Designing a minibinder for a Magnetobacterium PilZ domain protein

Our target is a type IV pilus assembly PilZ domain protein from Magnetobacterium.

The target sequence: MKTVAVYPSCVISLKCPECGTIDNVTNEYPPDNDFTLQCPTCTETFLVKLNHRQFFRGTIKGLVAYSLDDIKDPFAISAKSAKAVDISRCGIRLEGKMRYYSEDYEKVGNLLTLLFNIPPNKRLLKVKAEIKRVVIIGDYKFEMGLSFINPDVYIDQAIGTFLMP

The starting binder: NNDDPNSPAVKEIKQRLLKKLKKDHPDYDASSEEDRQDVIAEVKLNVIALQQYGFSDKQIIAVLKFLEEQFEITFDYAEMLAN

Computed backbone of the complex, before any changes:
């Protein structure tokens, strides 16, 4: 039985792996589990595997500007910066320098505004995120794990495209 | 569209970036490659923002030349402006 991988969504666009017919499957809710379909054209059955991308992380390079304030540009005086390490649809992992670390600023539960681009795209993205984890790495560096708060559809699509080019 | 490298907007950006970079790099040492690379990385993100705000390549190069003088850095303008 041939297999097709897709995201869970209310409308799933599928290409039959046998004949190439393109068809949509519409559901009231995104499916939770893998399922089988019979192609309406060639009648062959194939497995639809769900890709739960929200946990997949991809390595990303670049600098991320962040602030407790609602900033518009990465050179706002209140902005700090950190290197991106990896990204998923749910969040981003950043590495900062200890010289700029402050216990009250980089603190679990704090809400940050993030400004960054996803290479090679030069569009500057703005998203809110909550600090979920802060870890000191040796003498010079710290790491933050951040969860995105209400990323809009454009940001979610940009991340998804980056993770599955 | 204003392409003037000496416009009030370009002059304001020069001063804002200088202030921000000095705050972020208070012990900056021009003889340190690490210090120079840290400034370059931050300026790269700022160039992306300036391009999105509609500053022309000519205007951005004027900002970069100003920052080269302030930090004793040589930028690769093509790389800084490239997608």
């Amino acid at each position: 039985m041939k297999t097709v991988a897709v995201y869970p969504s209310c409308v799933i666009s599928l290409k039959c792996p046998e004949c190439g017919t393109i068809d949509n499957v519409t559901n009231e809710y995104p499916p939770d589990n893998d399922f089988t379909l019979q192609c309406p054209t060639c009648t062959e059955t194939f497995l639809v595997k769900l890709n739960h991308r929200q946990f997949f992380r991809g390595t990303i390079k670049g600098l991320v500007a962040y602030s407790l304030d609602d900033i518009k540009d990465p050179f706002a005086i209140s902005a700090k910066s950190a290197k991106a390490v990896d990204i998923s649809r749910c969040g981003i992992r950043l590495e900062g320098k200890m010289r700029y670390y402050s216990e009250d600023y980089e603190k679990v539960g704090n809400l940050l505004t993030l400004l960054f681009n996803i290479p090679p795209n030069k569009r500057l993205l703005k998203v809110k995120a909550e600090i979920k984890r802060v870890v000191i790495i040796g003498d010079y560096k710290f790491e933050m794990g951040l969860s995105f708060i209400n990323p809009d559809v454009y940001i979610d699509q940009a991340i998804g495209t980056f993770l599955m080019p | 569209n204003n392409d003037d490298p000496n416009s009030p907007a370009v002059k304001e950006i020069k001063q804002r970036l200088l202030k921000k970079l000095k705050k972020d790099h208070p012990d900056y040492d021009a003889s340190s490659e690490e210090d120079r690379q840290d400034v370059i990385a931050e300026v790269k993100l700022n160039v992306i923002a300036l391009q999105q705000y509609g500053f022309s390549d000519k205007q951005i190069i004027a900002v970069l030349k100003f920052l080269e003088e302030q930090f004793e850095i040589t930028f690769d303008y093509a790389e800084m402006l490239a997608n």

Every structure and outcome here is a computed prediction, untested by experiment.

We begin with A49M, which loses heavily to the starting design on predicted affinity. Ala49, in the binder's second helix, rests against the target's Pro74. Methionine also reaches Leu63, Ala65 and Phe75, but the binder's Arg16, Lys20 and Leu45 each lose a contact. The larger side chain probably unsettles the fit around it.

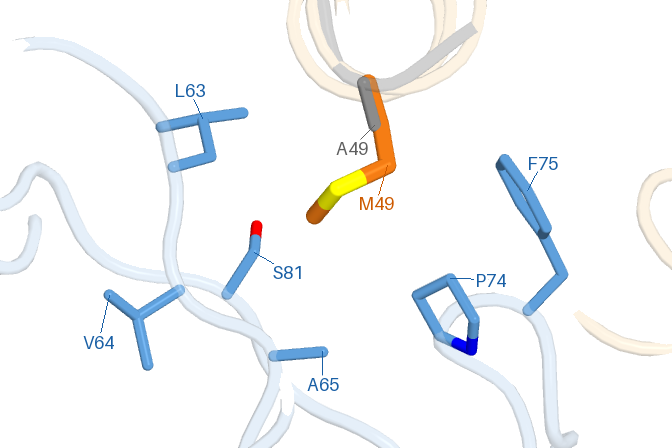
A49M, with the old binder laid onto the new pose, shows the old side chain in gray, the new in orange and target residues, including Leu63, Pro74 and Phe75, in blue. Only one of the repeated predictions is pictured each time, with dashes for its possible hydrogen bonds; some don't hold up in repeat predictions, and the text doesn't count them.

The next candidate combines E42Q and E72K, and its predicted binding trails far behind the working design, our best so far. The binder's Glu42 lies against the target's Leu63, while its loop residue Glu72 has no lasting contact. The candidate cannot be placed reliably, and we cannot single out either substitution.

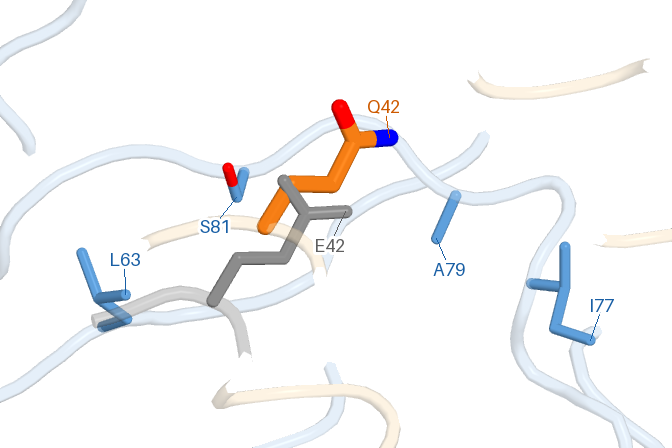
E42Q is shown with the target's Leu63, Ile77, Ala79 and Ser81.

For this binder, R16N is predicted to hinder binding severely. Arg16, in the first helix, forms a salt bridge with the target's Asp73 and lies against its Phe75. Short, neutral asparagine loses the bridge and only grazes the ring, which the binder's Leu17 and Leu50 also leave. Arginine seems to supply both charge and reach.

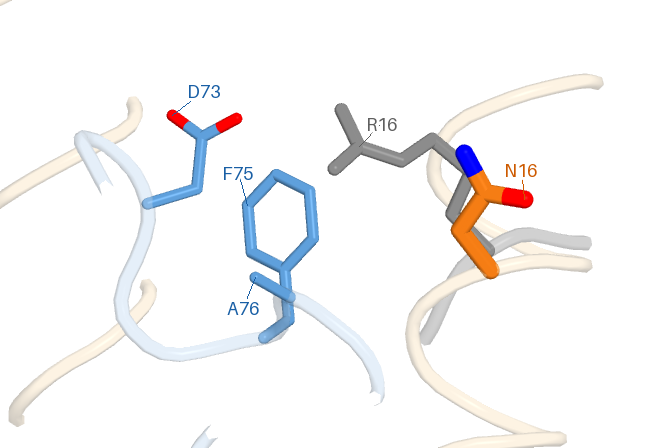
R16N is shown with the target's Asp73, Phe75 and Ala76.

M80F ties with the working design on predicted affinity and is not kept. Met80, in the fourth helix, just brushes the target's Lys122. Phenylalanine makes a backbone hydrogen bond to that lysine, an interaction that needs no aromatic ring and brings no evident gain.

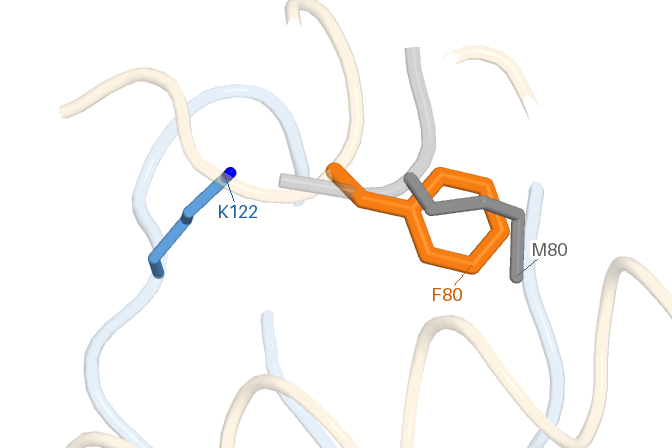
M80F is shown with the target's Lys122.

With R16E and E72G together, modelled binding falls far short of the working design. The binder's position 72 has no steady contact before or after. Glutamate at 16 loses the salt bridge and puts a negative charge near the target's Asp73. That fits the asparagine result, though the glycine may contribute too.

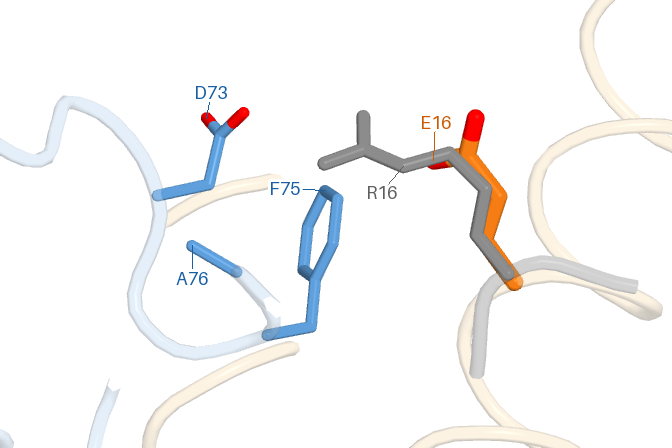
R16E is shown with the target's Asp73, Phe75 and Ala76.

H25Y is expected to hinder binding greatly. His25 sits in a binder loop and hardly meets the target's Tyr100, yet with tyrosine there is no dependable pose. So light a contact does not explain the loss.

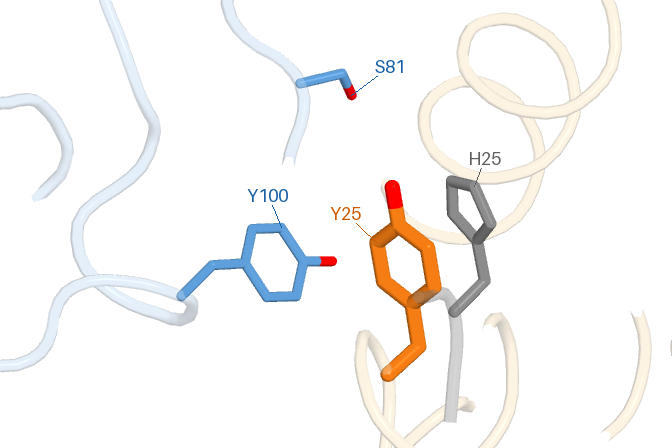
H25Y is shown with the target's Ser81 and Tyr100.

K23L loses to the working design on predicted affinity. Lys23, in the first helix, lies along the target's Ile77 and hydrogen-bonds to its backbone. Leucine keeps the packing but cannot donate that bond. The binder's Asp24 and Gln52 also switch partners, so the cost may be spread across the interface.

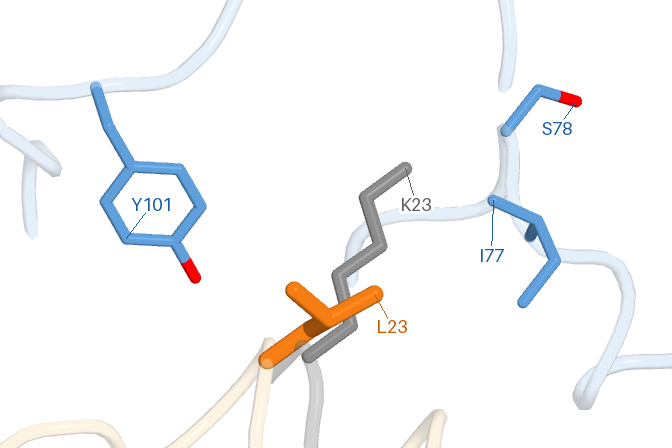
K23L is shown with the target's Ile77, Ser78 and Tyr101.

Now take K20R with L50F, whose predicted binding lags far behind the working design. The binder's Lys20 lies across the target's Phe75, Ala76, Ile77 and Ala79, hydrogen-bonding to the backbone of the last, while its Leu50 meets Phe75. The candidate has no reliable pose. Either larger side chain could be crowding this loop.

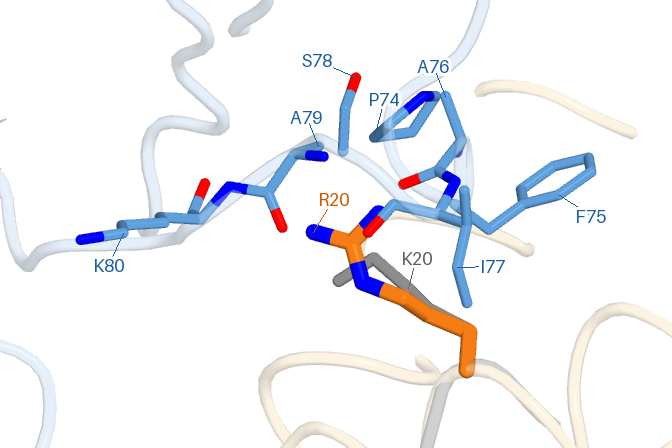
K20R, with the variant laid onto the earlier design's pose, is shown with the target's Phe75, Ala76, Ile77 and Ala79.

Together, A49G and N83Q are predicted to hinder binding badly. In the working design, Ala49 touches the target's Pro74 and the terminal Asn83 touches its Lys122, but the candidate's placement is uncertain. Glycine removes a methyl group and tends to loosen helices, a plausible cause that we cannot separate from N83Q.

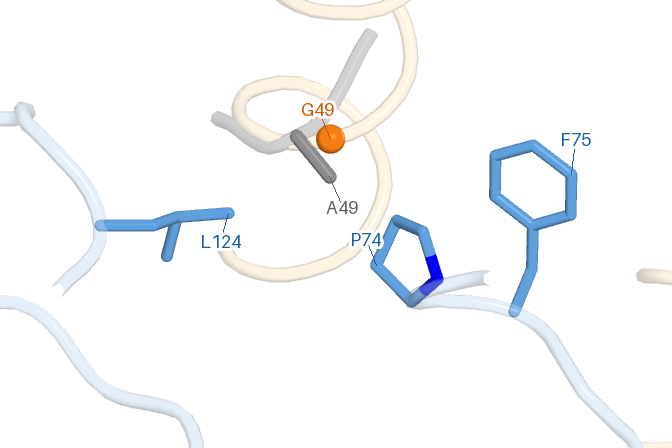
A49G is shown with the target's Pro74, Phe75 and Leu124.

F75L wins on predicted affinity and becomes the working design. This is the binder's own Phe75, in a loop, and neither it nor the leucine makes steady contact with the target. The contacts offer no explanation, though the binder's internal packing might be involved.

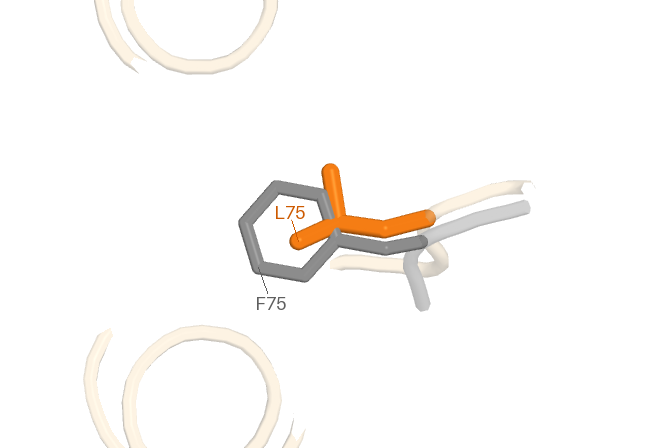
F75L is shown with no target residue close enough to draw.

With Q52I, computed binding drops far below that of the new working design. Gln52, in the second helix, lies against the target's Leu124 and hydrogen-bonds to its backbone. Isoleucine leaves no trustworthy pose, suggesting that a hydrophobic side chain cannot stand in for the amide.

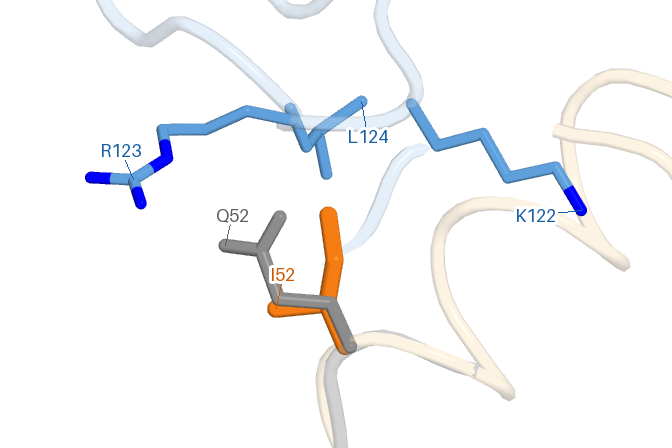
Q52I, with the variant laid onto the earlier design's pose, is shown with the target's Lys122, Arg123 and Leu124.

Pairing E42Q with I48L is predicted to help binding, and we carry both forward. Both sit in the second helix. Glutamine keeps the contact with the target's Leu63, without a charge beside that hydrophobic residue. Leucine keeps the target's Asn117 and Lys122 and adds Leu124, while the binder's Lys23 loses its hydrogen bond. Either substitution could account for the gain, but E42Q is evidently tolerated in this setting.

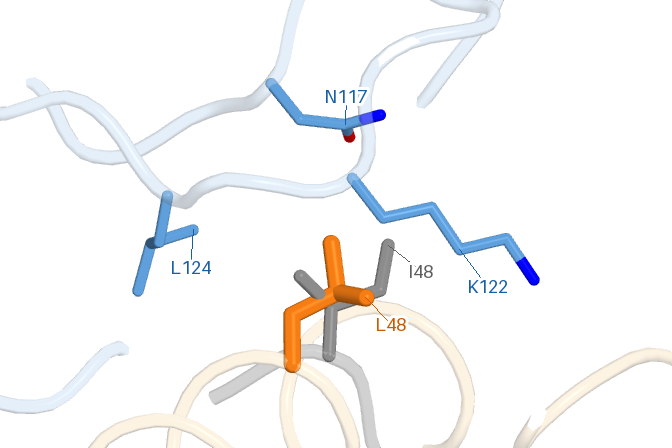
I48L is shown with the target's Asn117, Lys122 and Leu124.

K23R with A49Q loses by a wide margin on predicted affinity. The binder's Lys23 and Ala49 touch the target's Ile77 and Pro74 respectively, and the candidate finds no convincing pose. Glutamine may be too large at 49, as methionine seemed to be, but the arginine remains a suspect.

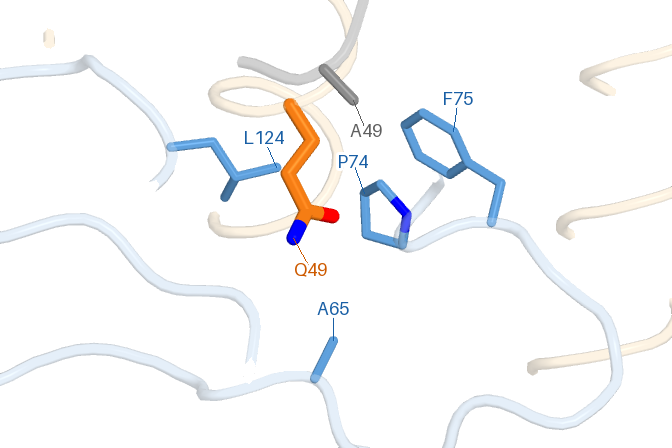
A49Q is shown with the target's Ala65, Pro74, Phe75 and Leu124.

For E34Q with A41V, predicted binding trails the working design by a long way. In the second helix, neutralizing Glu34 removes a salt bridge to the target's Lys97. Valine presses on the target's Leu63, which Ala41 only skims, while the binder's Lys20 and Lys23 stop packing against Ile77. Lost charge and added bulk could both matter.

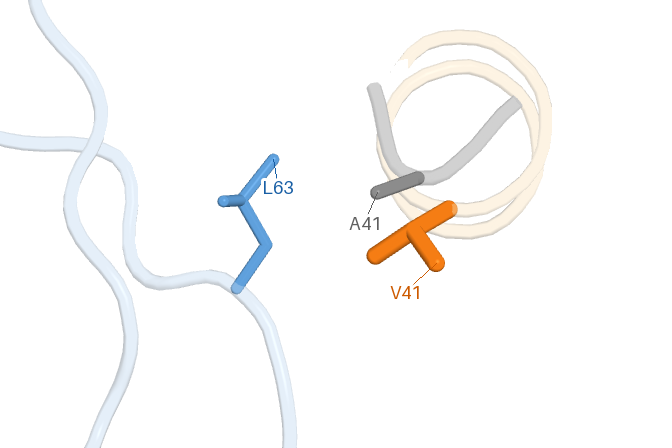
A41V is shown with the target's Leu63.

V47T is expected to help binding, and it joins the working design. Neither valine nor the similarly shaped but polar threonine holds a target contact from this second-helix position. The binder's Ala41 now settles against the target's Leu63, so the benefit may be an indirect adjustment of the helix.

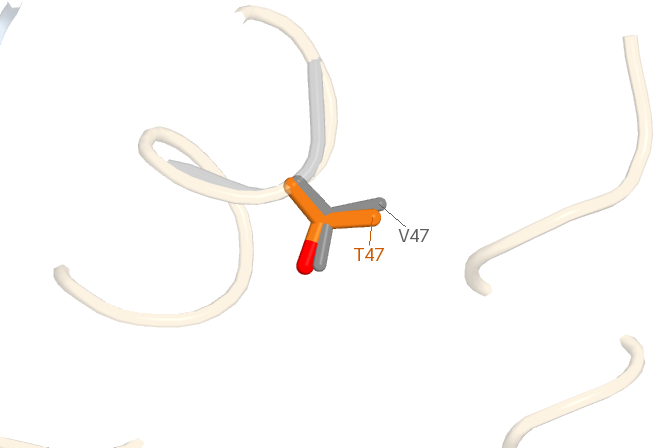
V47T is shown with no target residue close enough to draw.

L17Q draws level on predicted affinity, and we keep the leucine. Both side chains reach the target's Phe75 from the first helix, although the binder's Tyr53 loses a hydrogen bond to Asp73. This position apparently accepts a polar residue that still touches the ring.

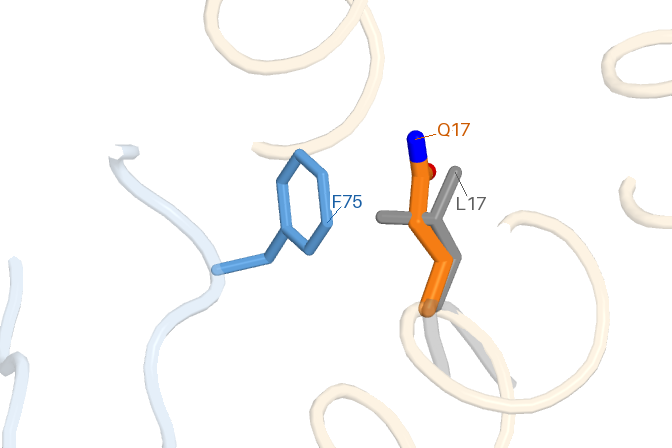
L17Q is shown with the target's Phe75.

With R16K and H25V, modelled binding is far weaker than the working design's. Valine, like histidine, only grazes the target's Tyr100. Lysine stays positive but keeps neither of arginine's contacts with the target's Asp73 and Phe75. Charge alone seems insufficient at 16, although H25V may share the blame.

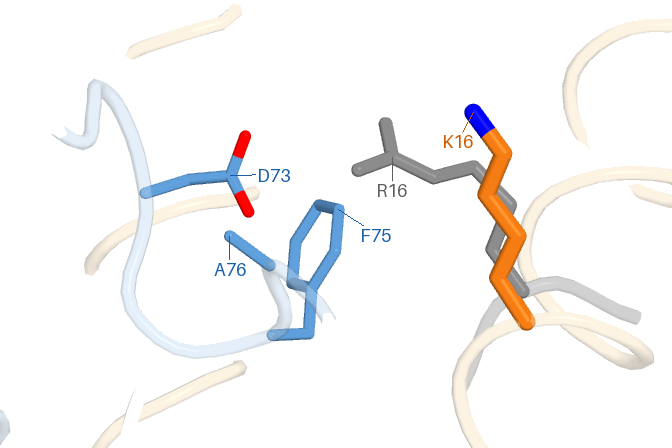
R16K is shown with the target's Asp73, Phe75 and Ala76.

A41I is predicted to hinder binding sharply. Isoleucine touches the target's Leu63 just as alanine does, but the binder's Leu45 leaves Leu124 and its Met80 loses a backbone hydrogen bond to Lys122. As with valine, a branched side chain here may push the second helix out of place.

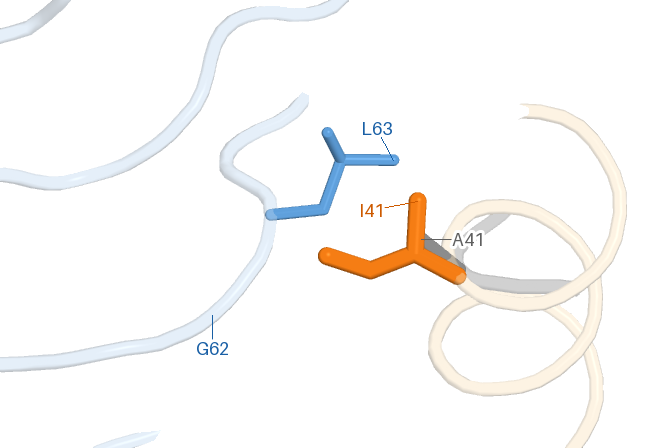
A41I is shown with the target's Gly62 and Leu63.

The best design overall therefore carries E42Q, V47T, I48L and F75L. It has a confidently modelled interface and is predicted to bind far better than the starting design.

Its sequence: NNDDPNSPAVKEIKQRLLKKLKKDHPDYDASSEEDRQDVIAQVKLNTLALQQYGFSDKQIIAVLKFLEEQFEITLDYAEMLAN

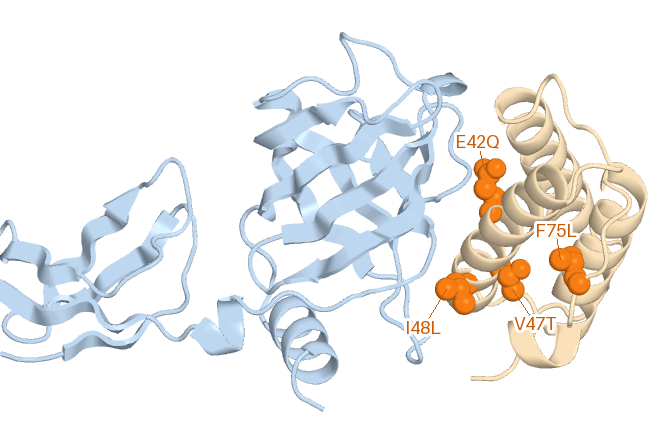
The final complex shows the target in pale blue, the binder in pale orange and the side chains that differ from the start as orange spheres.

So what does this target want? The predictions favor surrounding its Phe75 with the binder's Ile13, Arg16, Leu17, Lys20, Asn46 and Leu50. They favor arginine at 16 for the target's Asp73, and lysines at 20 and 23 along the same loop. On the second helix, the favored design offers acidic residues at 34 and 38 to the target's Lys97, and Gln42 and Leu45 to its Leu63. Leu48 meets the target's Asn117 and Lys122, while Gln52 and Tyr53 hydrogen-bond to the backbones of its Leu124 and Lys72.

The predictions also favor keeping alanine at binder positions 41 and 49, and histidine at 25. They argue against extra bulk at those alanines and against purely hydrophobic side chains at 23 and 52. And they reward attention to residues without steady target contact, where the binder's Thr47 and Leu75 each improve predicted binding.